User: The target is an Escherichia coli protein with an HNH endonuclease signature motif: MLTQEELKRVLRYNHETGIFIWIKSVAKRIAVGDVAGNLDPAGYIRIRYKGCLYRAHTLAWLYHYGEFPCMDVDHIDCNKTNNPIANLRLATKHENAT
The starting binder is a nanobody: QVQLVESGGGLVQAGGSLRLSCAASERTSSIFTMGWFRQAPGKEREFVAAILWNIGKTDYADSVKGRFTISRDNNKNTISLQMNSLKPEDTAVYYCAAADRSSLDRSEEFFDHWGQGTQVTVSS

Computed backbone of the complex, before any changes:
Amino acid sequence: MLTQEELKRVLRYNHETGIFIWIKSVAKRIAVGDVAGNLDPAGYIRIRYKGCLYRAHTLAWLYHYGEFPCMDVDHIDCNKTNNPIANLRLATKHENAT
Amino acid sequence: QVQLVESGGGLVQAGGSLRLSCAASERTSSIFTMGWFRQAPGKEREFVAAILWNIGKTDYADSVKGRFTISRDNNKNTISLQMNSLKPEDTAVYYCAAADRSSLDRSEEFFDHWGQGTQVTVSS
Repeated sequence: MLTQEELKRVLRYNHETGIFIWIKSVAKRIAVGDVAGNLDPAGYIRIRYKGCLYRAHTLAWLYHYGEFPCMDVDHIDCNKTNNPIANLRLATKHENAT
Repeated sequence: QVQLVESGGGLVQAGGSLRLSCAASERTSSIFTMGWFRQAPGKEREFVAAILWNIGKTDYADSVKGRFTISRDNNKNTISLQMNSLKPEDTAVYYCAAADRSSLDRSEEFFDHWGQGTQVTVSS
């Protein structure tokens, strides 16, 4: 299971831009400083690490708060690729107003 | 190697619009950057806009924010620059540029491939 500690050893997250940058060369074609991720068919950004695909907004939550989100993460501006932590909120349809 | 071909330049009245296109002969990977620079007579070439292909993030020089929009065509190795509300100060040769890596680096040295340029002239 990926931890915040391990995540911070391989990626740097900029909370203002929402962008992850590789800080460790985890594969032949990855250089330190490269922007991590690719758009998936649903319009989210995915980051591959050790054979697993993670949504970038989920990793932003882990990076900032220290644990994976316990419910859906919503994009406040409805832009699926805009992942600054300030644009992310835990929500269910019943509890979104709080 | 990679060839970049710009099109869409021309003469337009102030306040008008133009759409530039840049086609790449090939794409070496999904991890790269494409963008636009411009050079007015007697001035240094300056950054205009870029798109990080892998995540779709755009970056704009302050002088063009809100007026210019960079976009990509996923089915083609093509980017476009929609230029609205054009000003005489936008008059320049516009160059398409590409890098084989993905970064928010705006420097000319970051970009590995350059087009020949297309003239945009905005009359007052």
Where do they meet?

Reply: Mainly along the target's loop from Val32 to Gly37 and the strand residues Ile19, Leu39 and Ile45, numbering each chain sequentially. All structures and binding effects here are computed, not measured.

In the binder's CDR2, Leu52 rests on target Val35, and Asn54 hydrogen-bonds to the backbone of target Val35, Gly37 and Leu39. Binder Ile55 lies against target Ile19, Val35, Gly37 and Ile45. In CDR3, Arg101 forms a salt bridge with target Asp34, and Ser102 makes a backbone-to-backbone hydrogen bond with target Val35. Binder Lys57 and Leu104 both touch target Ile19.

User: Does L52D/N54F/L104Y do anything to binding at all?

Reply: Yes, it is predicted to weaken it greatly, and no reliable pose emerges. Aspartate puts a charge where Leu52 meets the target's hydrophobic Val35, and phenylalanine lacks Asn54's hydrogen-bonding amide. Either could be costly, as could the bulkier tyrosine near target Ile19. The starting design stays the current lead.

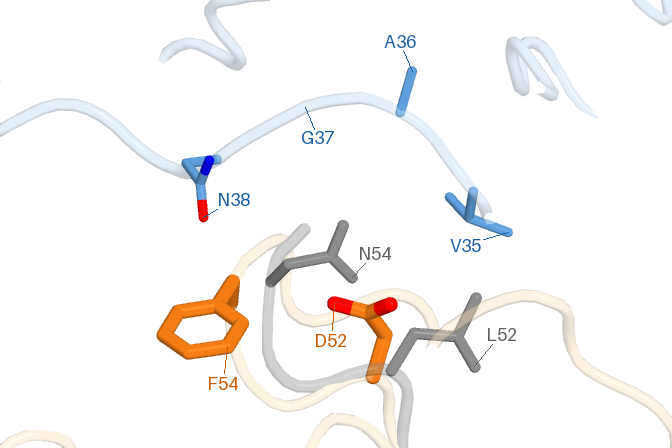
N54F and L52D overlaid on the starting pose near target Val35 and Gly37, with old side chains gray, new ones orange and target residues blue. These views use one predicted model apiece and draw its polar contacts as dashes; a bond that most other predictions lack is treated as absent in the text.

User: Consider G56N/E108P. Does it raise, lower or preserve binding?

Reply: It raises predicted binding, and this mutant becomes the current lead. The contacts don't explain why. Binder residue 56 only grazes target Leu39 before and after, 108 has no stable contact, and Arg101 even loses a hydrogen bond to target Val32's backbone. Replacing glycine and adding proline might stiffen the binder's loops.

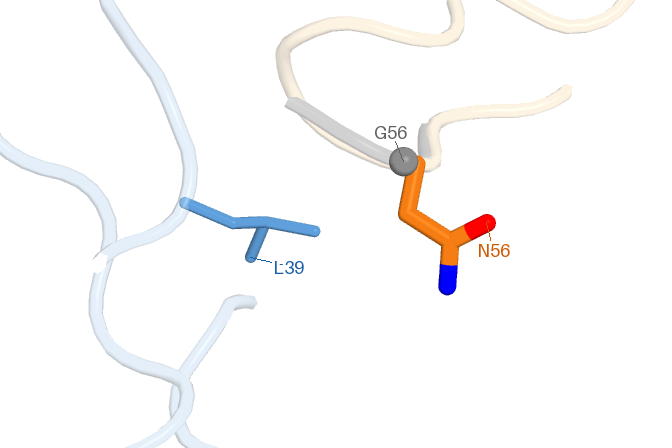
G56N beside target Leu39.

User: Does R101P/S102N show enhanced affinity over the current lead?

Reply: No, predicted affinity is sharply diminished, with no trustworthy pose. Proline cannot replace Arg101's salt bridge to target Asp34. It also constrains the backbone right beside Ser102's bond to target Val35, though the asparagine may share the blame.

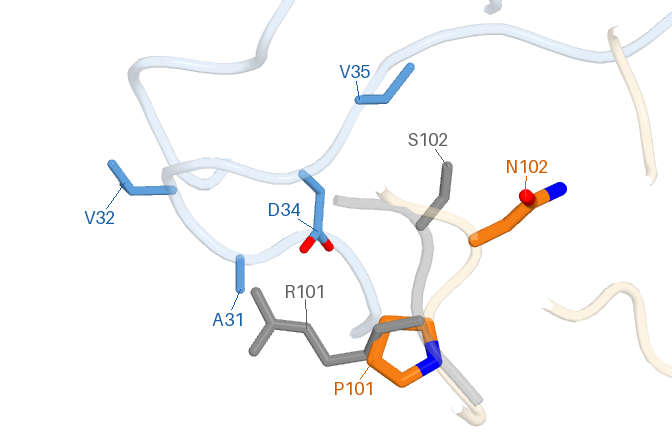
S102N and R101P overlaid on the lead's pose near target Asp34 and Val35.

User: Is I55V/S102N a neutral change?

Reply: No, it is predicted to be very detrimental, and the binding mode becomes uncertain. Valine is one carbon shorter than Ile55 and may underfill the hydrophobic patch around target Ile19 and Ile45. S102N is present again, though, so the loss can't be pinned on valine.

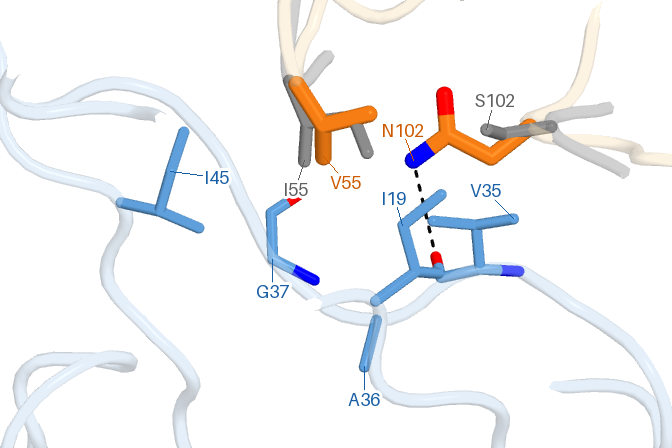
I55V and S102N with target Ile19, Val35, Gly37 and Ile45.

User: Does N54T/I55W affect binding?

Reply: Yes, it is expected to weaken it severely, again without a dependable pose. Threonine probably can't reach the target backbone at Val35 and Gly37 as Asn54 does, and tryptophan may be too large for Ile55's space. Both ideas suggest a close fit in this part of CDR2.

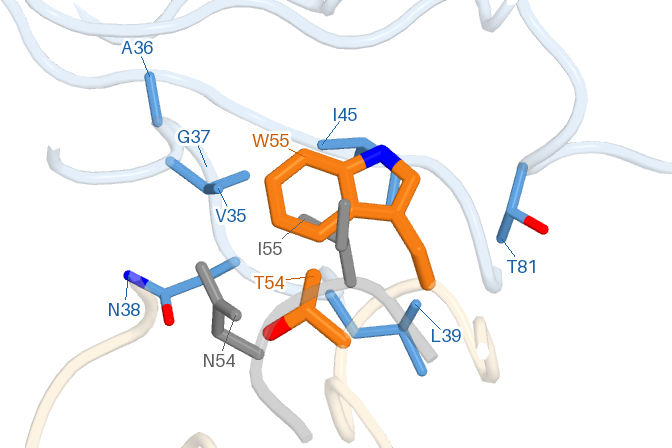
I55W and N54T with target Val35, Gly37, Leu39 and Ile45.

User: Does W53L/A99R/F110E raise, lower or preserve binding?

Reply: It raises it in the prediction, and all three swaps join the current lead. Binder residue 53 merely brushes target Leu39 either way, while 99 and 110 make no lasting contact. Binder Leu104 does gain packing against target Val35, so the benefit may come indirectly, through how CDR3 sits.

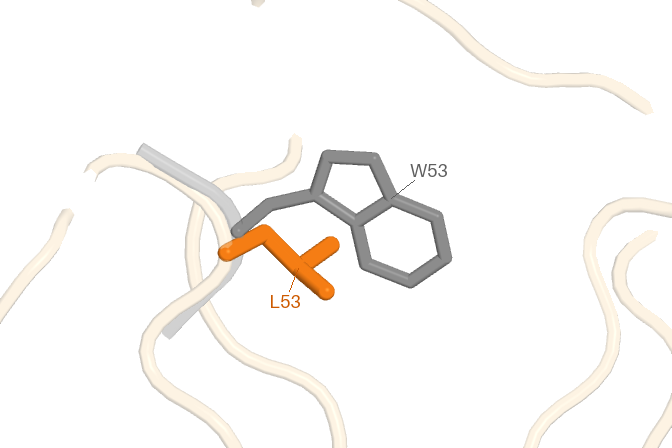
W53L, with no target residue close enough to be drawn.

User: Does F32W/L52E/R101V show enhanced affinity?

Reply: No, computed affinity is far lower, and the complex has no convincing pose. Glutamate brings a charge to Leu52's hydrophobic contact with target Val35, while valine removes the charge that pairs with target Asp34. Binder Phe32 has no steady contact to lose, so the other two swaps are likelier culprits.

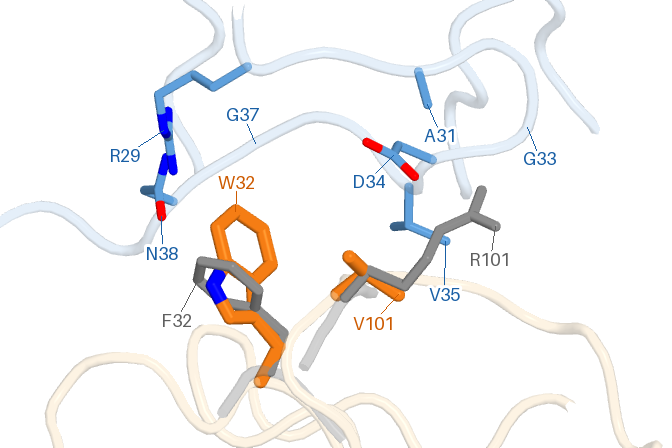
F32W and R101V overlaid on the lead's pose near target Arg29, Asp34 and Val35.

User: Is F32K/K57R neutral as far as binding goes?

Reply: No, it is predicted to be beneficial, and the current lead takes both swaps. In this pose Lys57 touches target Ile19 and hydrogen-bonds to target Asn82 and the backbone of Thr17. Arginine keeps all but the Asn82 bond. Binder residue 32 stays out of steady contact, and Leu104 slips off target Val35, so the contacts don't account for the gain.

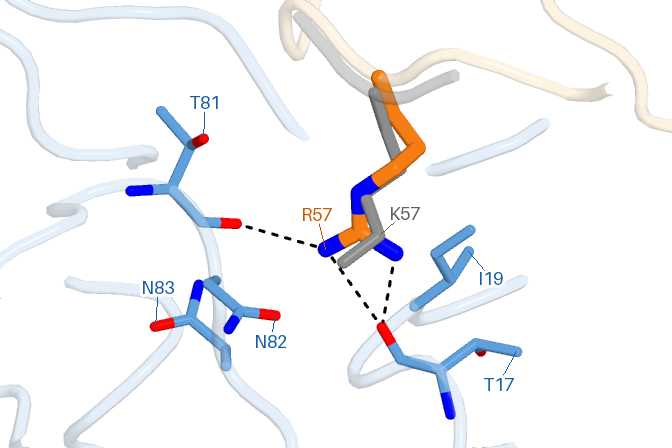
K57R with target Thr17, Ile19 and Asn82.

User: Does S102A/L104F do anything to binding?

Reply: Not really, it is modelled as about neutral, so the current lead stands. Alanine keeps the backbone bond to target Val35, suggesting that Ser102's hydroxyl is dispensable. Phenylalanine touches target Val35 as well as Ile19, with no net benefit from the pair of swaps.

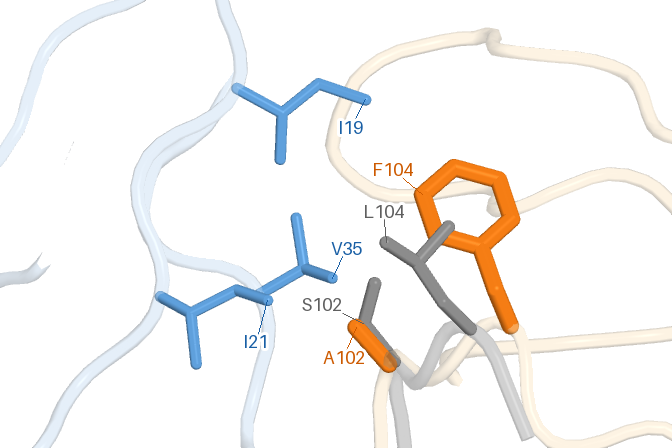
S102A and L104F with target Ile19, Ile21 and Val35.

User: Consider R57L/S102F/L104W. Which way does binding go?

Reply: It falls steeply in the prediction. Leucine still touches target Ile19 but loses Arg57's hydrogen bond to target Thr17. Phe102 keeps the backbone bond, and Trp104 stays on target Ile19. Binder Ile55 trades target Val35 for Asn38, and Asn56 settles on target Leu39, hinting that the two large rings shift the fit.

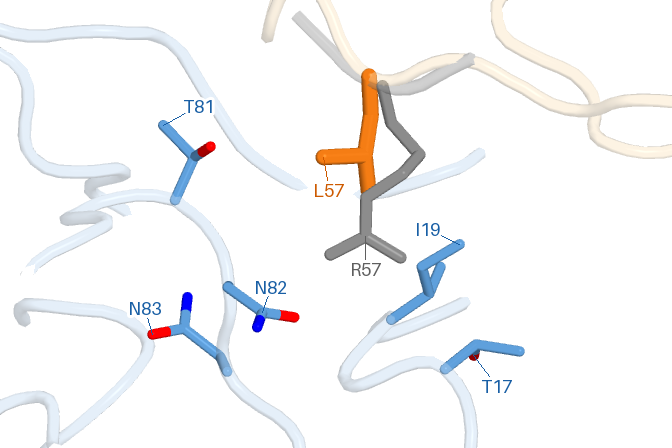
R57L with target Thr17, Ile19 and Asn82.

User: Is affinity enhanced with L52I/S102T?

Reply: No, it is predicted to be much diminished, although both swaps look conservative. Ile52 still touches target Val35. Thr102 hydrogen-bonds to that residue's backbone, but the backbone-to-backbone pairing is gone. Both new side chains branch at the beta carbon, which may crowd this close approach.

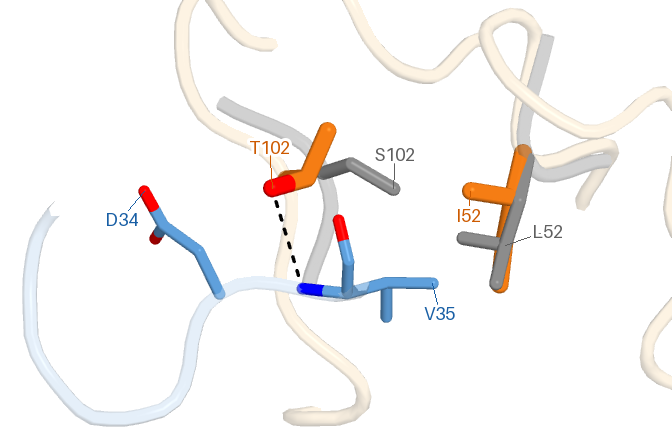
S102T and L52I with target Asp34 and Val35.

User: Is R57Y/S103R/S107K a neutral change?

Reply: No, the prediction is beneficial, and this mutant becomes the current lead. Ser103 only skims the target loop, whereas Arg103 lies against target Gly33, hydrogen-bonds to the backbone of Val32 and Gly33, and adds a second salt bridge to Asp34. Arginine's reach and charge suit this acidic loop with its accessible carbonyls, making it the likeliest contributor, though it isn't tested alone.

Tyr57 keeps target Ile19 but gives up the Thr17 bond, so that bond seems optional. Binder Lys107 makes no stable contact, Asn56 gains packing on target Leu39, and Leu104 leaves target Ile19.

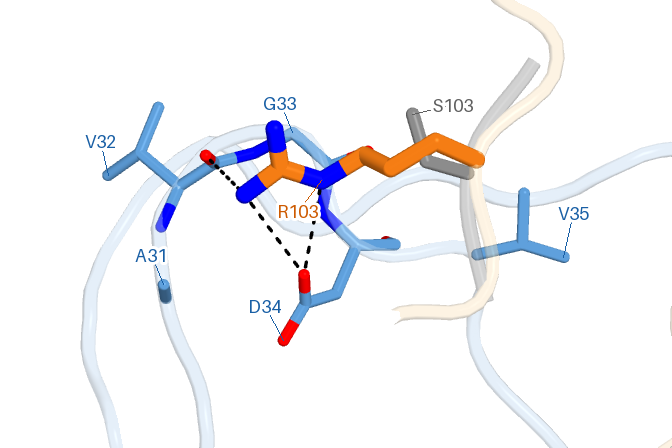
S103R with target Val32, Gly33 and Asp34.

User: Does I55M/S102H change binding at all?

Reply: Yes, it is predicted to weaken it. Met55 adds target Val35 to Ile55's contacts with Gly37 and Ile45, and His102 adds packing and another hydrogen bond at Val35. But binder Asn54 loses its bonds to the backbone of target Val35 and Gly37, turning to Asn38, and Asn56 leaves target Leu39. The new contacts seem to displace more useful ones.

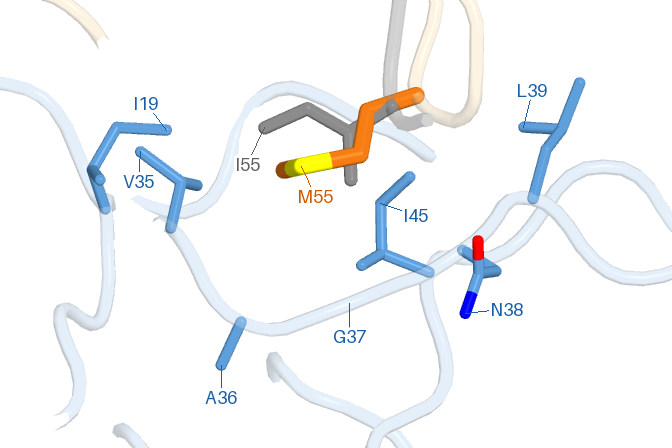
I55M with target Val35, Gly37, Asn38 and Ile45.

User: Does R101K/S102A/R103N raise, lower or preserve binding?

Reply: It lowers computed binding. Lys101 keeps the positive charge but makes no steady contact, and Asn103 hardly reaches the loop, so both salt bridges to target Asp34 disappear, along with Arg103's hydrogen bonds. Ala102 keeps its backbone bond and appeared in a neutral mutant, which points to the lost arginines.

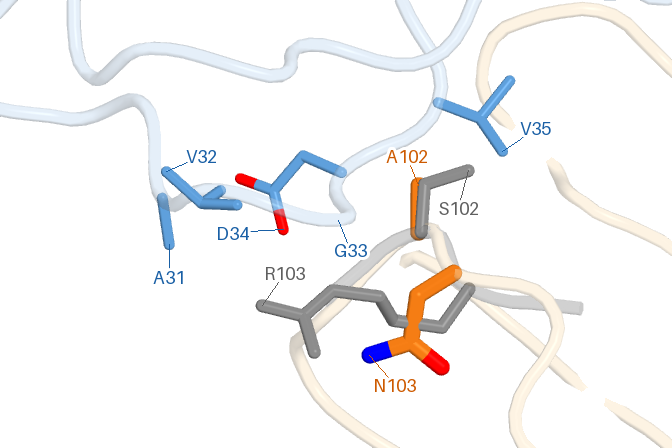
R103N and S102A with target Val32, Gly33, Asp34 and Val35.

User: Does N54S/S102N have higher affinity than the current lead?

Reply: No, its expected affinity is diminished. Ser54 retains the backbone pairing with target Leu39 but loses the bonds to target Val35 and Gly37, probably because it is too short. Asn102 keeps its backbone pairing and adds a hydrogen bond to target Val35, yet the mutant still falls behind.

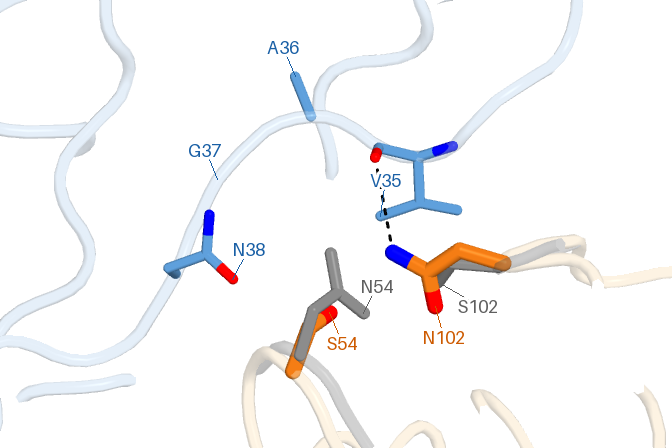
N54S and S102N with target Val35, Gly37 and Asn38.

User: Is I55L/R101N neutral for binding?

Reply: No, it is modelled as strongly detrimental. Asn101 scarcely touches target Asp34, so that salt bridge is lost. Leu55 keeps target Gly37 and Ile45 and adds Val35. Meanwhile binder Asn54 and Arg103 lose their bonds to the backbone of target Val35 and Gly33, respectively, suggesting that the disturbance spreads to neighbors.

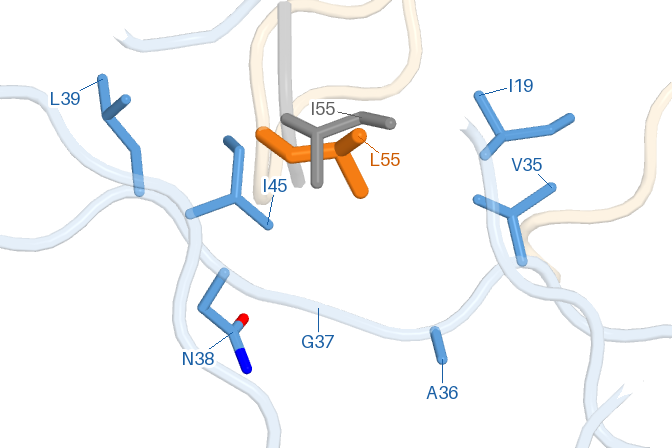
I55L with target Val35, Gly37 and Ile45.

User: Does N56Y/Y57F/R101Q do anything to binding?

Reply: Yes, it is predicted to weaken it greatly. Tyr56 still rests on target Leu39, and Phe57 keeps target Ile19 while adding Thr17. The clearest loss is at binder residue 101, where uncharged glutamine only grazes target Asp34. That probably matters most, although the aromatic swaps may contribute.

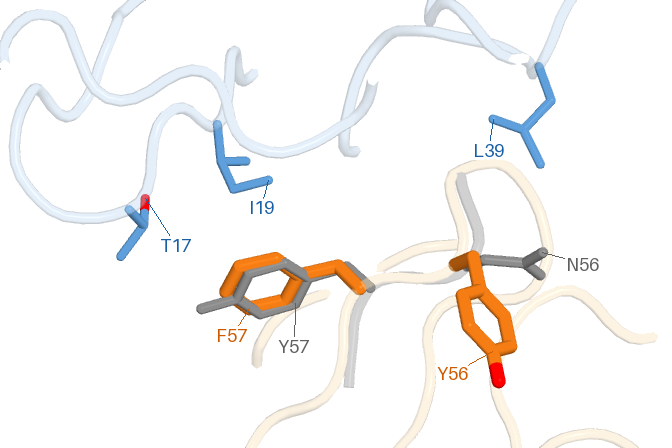
Y57F and N56Y with target Thr17, Ile19 and Leu39.

User: Which design comes out best overall?

Reply: The current lead, which carries F32K/W53L/G56N/K57Y/A99R/S103R/S107K/E108P/F110E. It has a confidently modelled interface and is predicted to bind far better than the start.
Its sequence is: QVQLVESGGGLVQAGGSLRLSCAASERTSSIKTMGWFRQAPGKEREFVAAILLNINYTDYADSVKGRFTISRDNNKNTISLQMNSLKPEDTAVYYCAARDRSRLDRKPEEFDHWGQGTQVTVSS

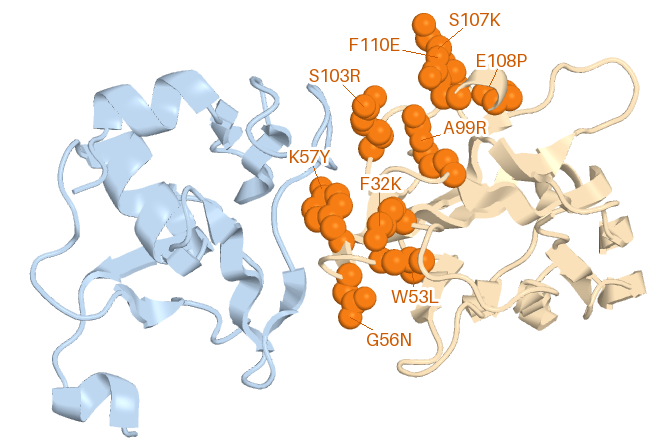
The final complex, with the target pale blue, the binder pale orange and side chains that differ from the start as orange spheres.

User: What does this target want from a binder?

Reply: The predictions favor arginines at binder positions 101 and 103, both pairing with target Asp34, with Arg103 also bonding to the loop's backbone. They favor Asn54 for hydrogen bonds to the target backbone at Val35, Gly37 and Leu39, and a small serine or alanine at 102, whose backbone pairs with target Val35.

Around those bonds, they favor closely fitted packing: binder Leu52 on target Val35, Ile55 on Gly37 and Ile45, Asn56 on Leu39, and Tyr57 on Ile19. Positions 56 and 57 accept some variety, and gains also come with swaps outside the direct contacts.

They disfavor replacing Arg101, even with lysine, putting charge or beta branching at 52, changing Asn54 or Ile55, and enlarging 102 beyond serine. Every mutant combines swaps, so these preferences are inferred from recurring patterns.